# Side-chain chemistry of a minibinder against a DUF1993 protein

This site on a DUF1993 domain-containing protein from leotiomyceta posed a problem of mixed chemistry. Acidic and basic loop residues lay among methionines and helix-borne aromatic rings, so a binder had to cover nonpolar surface without stranding charges away from water or a partner.

Target sequence: MPGLYKQTVPVFIHYLINLSHLLTKGAQFCEQKEGMTAASMLSFRLIEDMRGLAYQVQSCSNTAKFTIERLGPHDVPTLEDTETTFDELQERIKRTIEILETAKPEAMDAMEDKEVIMETKMGNFRFATGQEYVSNYAIPNFHFHLTTAYCIMRHLGVPLGAFDYLKDVFHKV

Starting design, a 78-residue helical minibinder: MSLPPRIQRRAEEWVFSLLFELGVADPDRPKVDDAEDLDENIPFARRKAAEAAEDGDDELAAVYRAAVEIIKEYRRKV

All structures were predicted, and the binding outcomes were computed from their interfaces, not measured. Each variant was compared with its parent, the best design up to that point.

## Y74->L

Y74->L, in the binder's third helix, left the ranking about the same. Leucine lay against target M122 as tyrosine had, suggesting that this contact needed no aromatic ring.

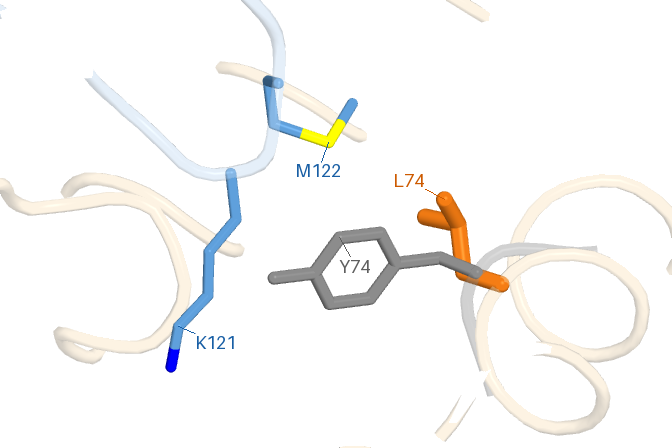
Y74->L beside target K121 and M122, with the old side chain gray, the new one orange and target residues blue. Throughout, dashed lines are the polar contacts of just the one model drawn; a bond that most other predictions lack is treated as absent in the text.

## A25->S and Y74->W

Pairing the loop mutation A25->S with Y74->W had a neutral predicted effect. Both positions still met target M122, and tryptophan also reached target K121, without evident benefit.

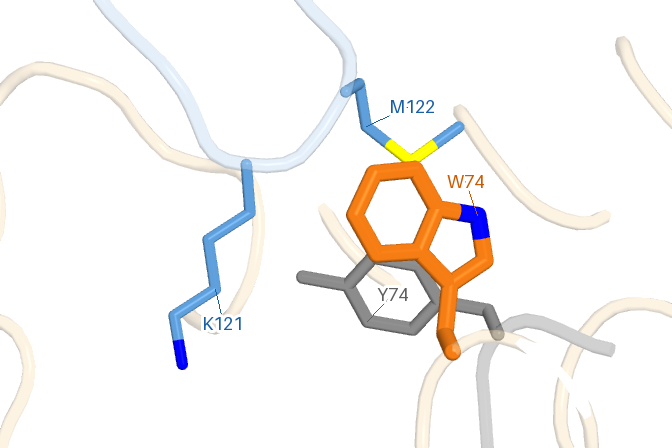
Y74->W with target K121 and M122.

## K31->E

Predicted binding was essentially unchanged by K31->E in the binder's loop. Lysine had only grazed target E80, and glutamate found no lasting partner, so the charge reversal probably had little to disturb.

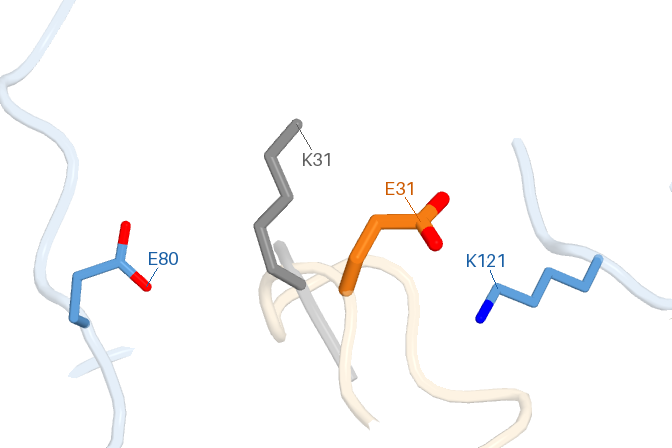
K31->E with target E80 and K121.

## F44->K

F44->K, in the second helix, ranked worse. Phenylalanine had rested against target E48 and D49. Lysine might seem a natural partner for those acids, but the complex could no longer be modelled reliably. The ring's broad surface may have mattered more than a complementary charge.

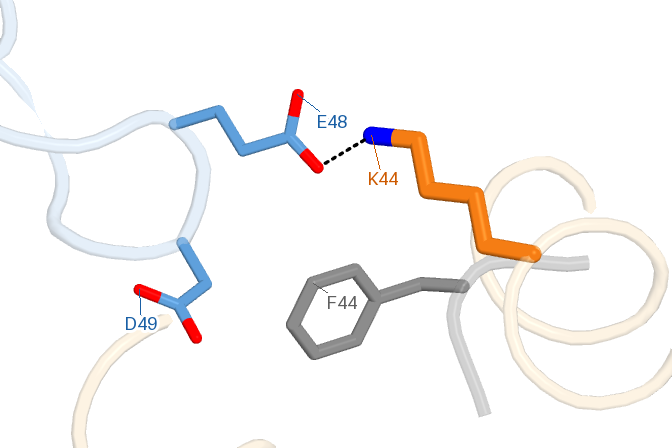
F44->K with target E48 and D49.

## F20->L

With F20->L in the first helix, the variant ranked level with the parent. The ring's contact with target Y137 was lost and leucine merely brushed target Y55, so that aromatic packing appeared dispensable.

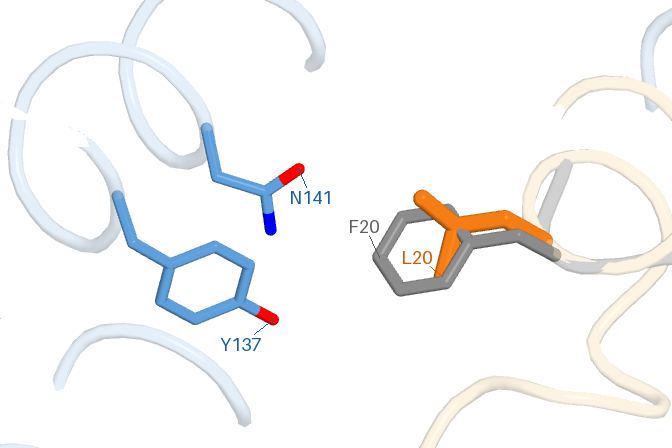
F20->L with target Y137 and N141.

## R29->H

The loop mutation R29->H made little difference to predicted binding. Arginine had lain against target Y55 and formed a salt bridge with target D81. Histidine hydrogen-bonded to target Y55, S59 and D81, but binder D26 lost its hydrogen bond to Y55, and the changes may have cancelled.

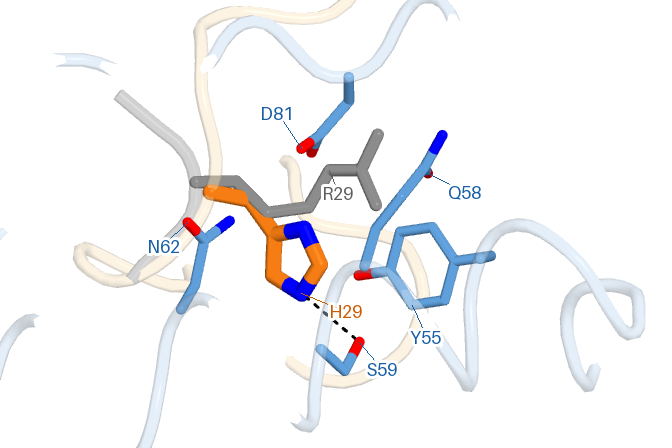
R29->H among target Y55, Q58, S59, N62 and D81.

## E40->W

E40->W, in the second helix, ranked about the same. Glutamate had made no consistent contact, whereas tryptophan reached target E48 and D49. Binder F44 already covered those residues, perhaps making another ring redundant.

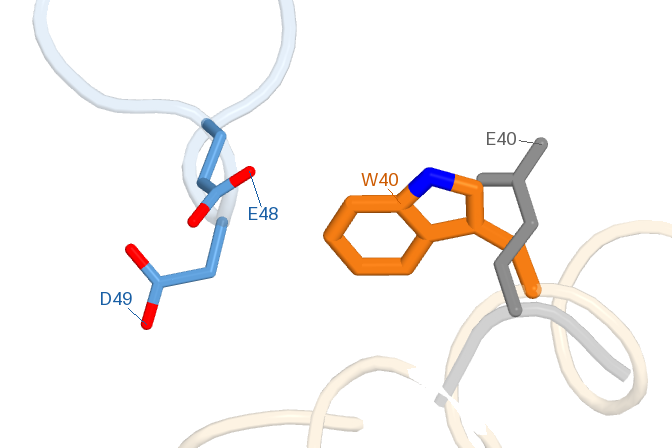
E40->W with target E48 and D49.

## E13->M

The predicted effect of E13->M was neutral. Neither side chain at this first-helix position engaged the target steadily, and the starting design remained the parent.

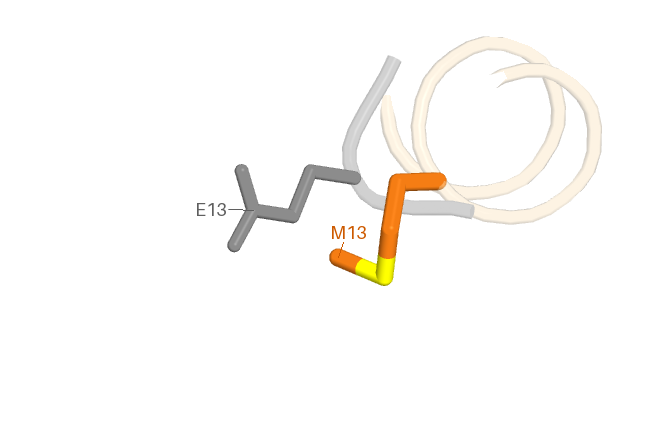
E13->M, with no target residue near enough to draw.

## D37->T and Y74->L

Together, D37->T and Y74->L ranked far higher, and this variant became the parent. In the second helix, threonine replaced aspartate's salt bridge to target R51 with a hydrogen bond, while leucine kept the contact with target M122. Elsewhere, binder P30 met target D81, and binder E21 and D26 lost their hydrogen bonds to target Y55.

Because Y74->L alone had been neutral, the gain pointed to D37->T, by itself or in concert with leucine. Threonine costs less to remove from water than aspartate, which may have helped, but the contacts did not explain so large a gain.

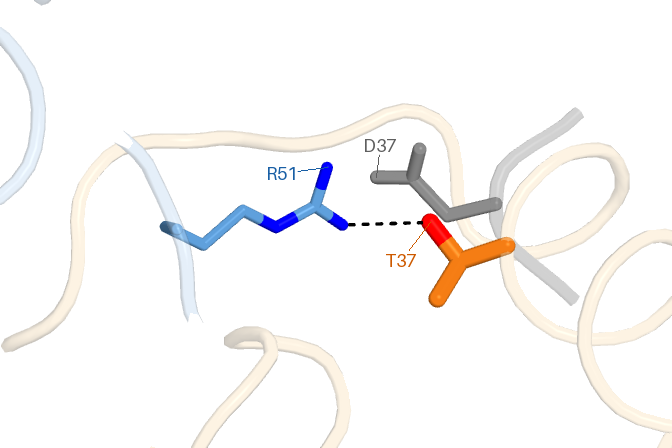
D37->T with target R51.

## E21->F

Predicted binding was weaker with E21->F in the first helix. Glutamate had lain against target M50 and F144. Phenylalanine kept F144 but traded M50 for target H145, suggesting that a rigid ring fitted this space less well than a flexible chain.

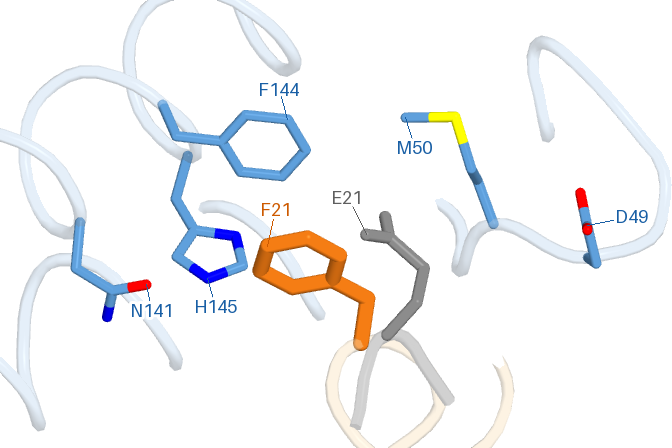
E21->F among target D49, M50, N141, F144 and H145.

## L18->K and A25->E

L18->K with A25->E had a large negative predicted effect. Lysine, in the first helix, added a salt bridge to target D49, but the new loop glutamate scarcely reached target M122, and binder E21 came away from target M50 and F144. Adding charge at nonpolar contacts may have unsettled the fit, although neither mutation was tested alone.

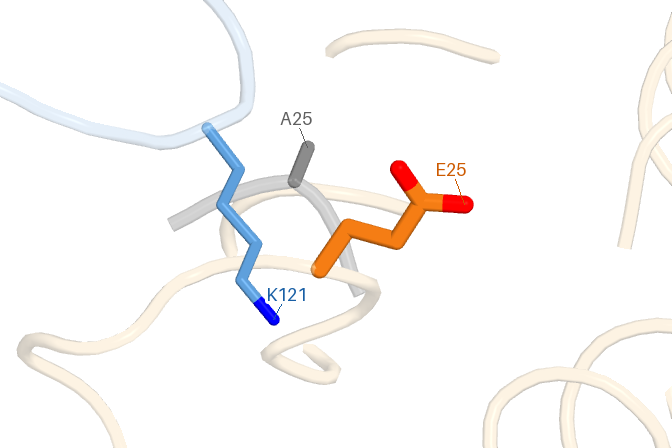
A25->E near target K121, with the old binder laid onto the new pose.

## A61->L

A61->L left the ranking essentially where it was. This third-helix position had no persistent target contact with either side chain.

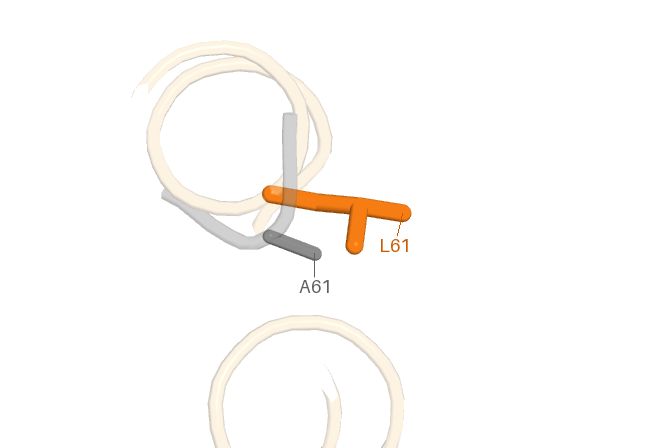
A61->L, with no target residue close enough to show.

## L22->V and D28->P

The variant carrying L22->V and D28->P ranked far lower. In the parent, first-helix L22 had nestled against target D49, M50 and R51, while loop residue D28 had made polar links to target N62, R70 and Y137. Valine is shorter than leucine and less suited to helices, and proline lacks both a carboxylate and a backbone NH. Either could have been responsible, and no dependable bound arrangement emerged to examine.

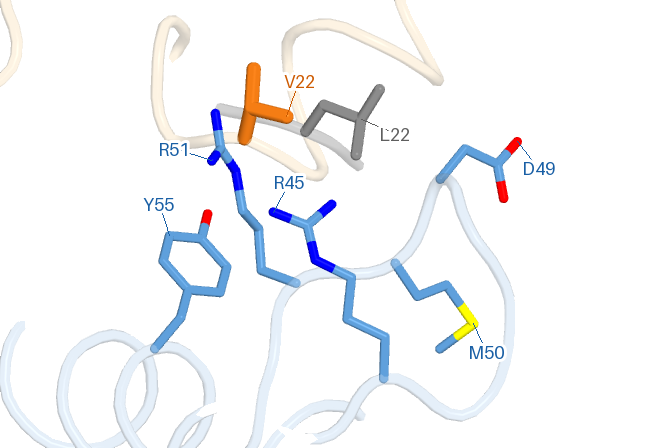
L22->V among target R45, D49, M50, R51 and Y55.

## V32->I

Predicted binding was stronger with the loop mutation V32->I, which was carried forward. Valine had touched target R51, and isoleucine kept that contact while extending to target Y55. Its extra carbon probably improved packing against the ring while preserving the branched shape.

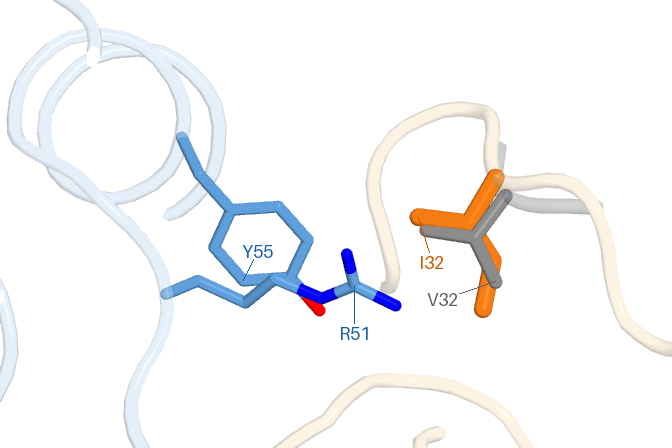
V32->I with target R51 and Y55.

## E21->M

E21->M ranked alongside the new parent. Methionine met target M50 and F144 just as glutamate had. Taken with the phenylalanine result, this suggested that shape and flexibility counted for more here than charge.

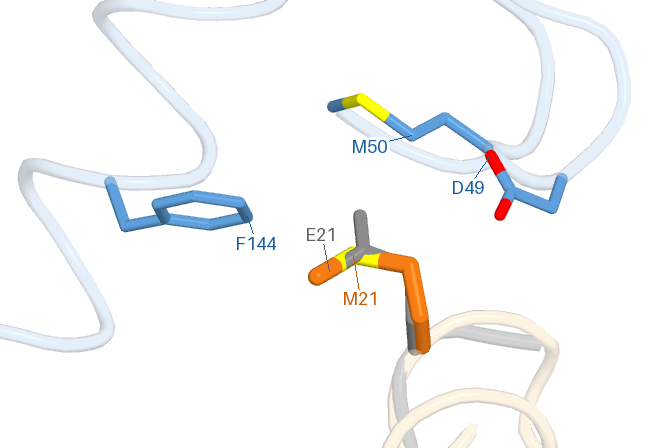
E21->M with target D49, M50 and F144.

## D28->W

D28->W made predicted binding far weaker. Tryptophan lay against target N62 and F66 and hydrogen-bonded to target D81, but gave up aspartate's salt bridge to target R70, hydrogen bond to Y137 and backbone hydrogen bond to N62. Binder F16, L22 and P27 also lost some packing. The small carboxylate had probably anchored the loop in a way the bulky ring could not.

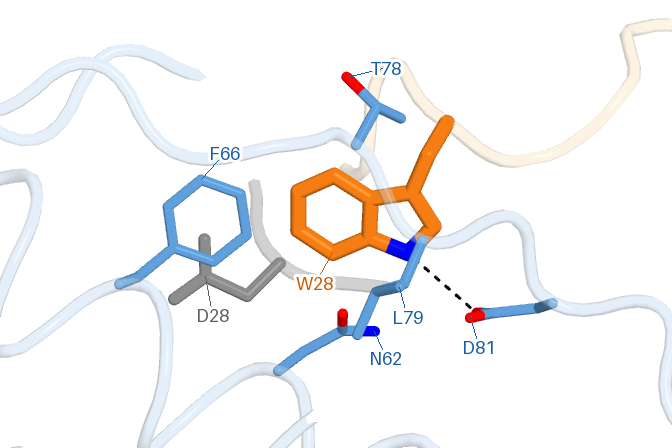
D28->W among target N62, F66, T78, L79 and D81, with the old binder laid onto the new pose.

## R29->G

The predicted effect of R29->G was positive, and the mutation passed into the parent. By this stage arginine no longer paired with target D81. It made a backbone hydrogen bond to target N62, but its charge sat near the similarly positive target K121. Glycine only skimmed target Y55 and N62, so the gain plausibly came from relieving repulsion or freeing the loop backbone.

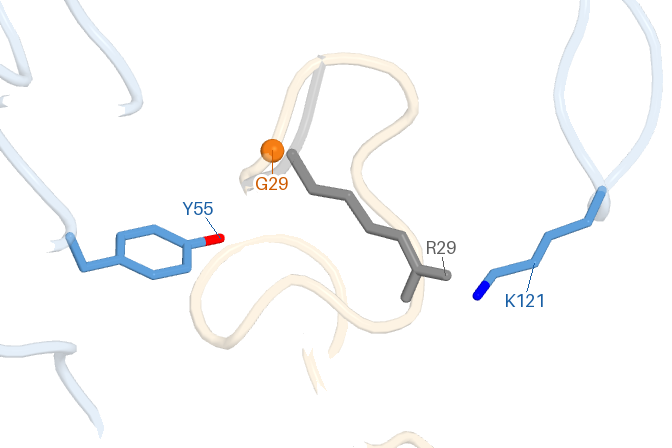
R29->G with target Y55 and K121.

## A25->L

A25->L did not appreciably alter the ranking and was not kept. Leucine settled against target M122, which alanine by then hardly reached, but fuller coverage apparently added little.

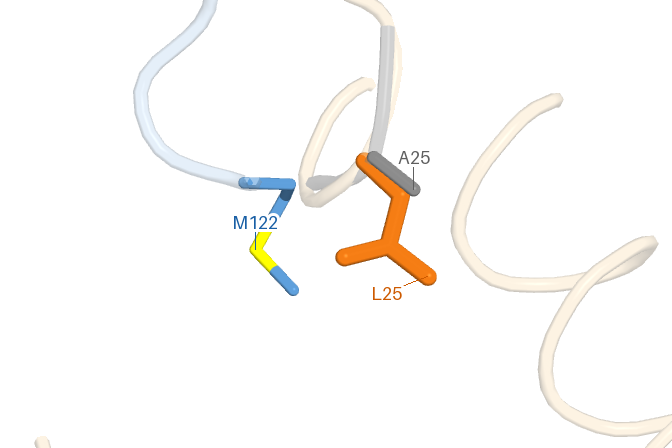
A25->L with target M122.

## The design with R29->G, V32->I, D37->T and Y74->L

The best design overall carried these four mutations. It ranked far better than the start, and its interface was predicted with confidence.

Final sequence: MSLPPRIQRRAEEWVFSLLFELGVADPDGPKIDDAETLDENIPFARRKAAEAAEDGDDELAAVYRAAVEIIKELRRKV

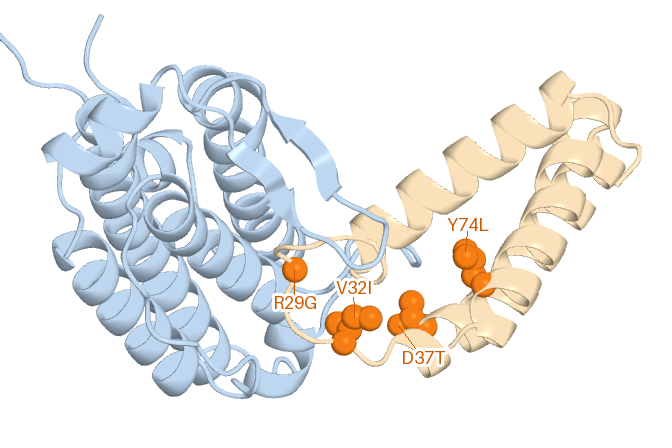
The whole final complex, with the target pale blue, the binder pale orange and side chains that differ from the start as orange spheres.

## What the predictions favored

In the binder's loop, the predictions favored aspartate at position 28, linked to target N62, R70 and Y137. Nearby they preferred glycine at 29 to an arginine close to target K121, and isoleucine at 32 against target Y55.

Along the target loop from E48 to R51, the favored design placed leucines at binder positions 18 and 22, a ring at 44 and neutral, hydrogen-bonding threonine at 37, although 18, 22 and 37 were changed only in paired mutations. Binder position 21 suited a flexible, unbranched chain against target M50 and F144. Salt bridges from binder D34 and R47 to target K121 and E48, respectively, persisted but went untested.

Extra bulk at binder positions 25, 40 and 74 brought no predicted gain. The changes to avoid were a bulky ring at 21 or 28, lysine at 44, new charges at 18 and 25 together, and valine at 22 combined with proline at 28.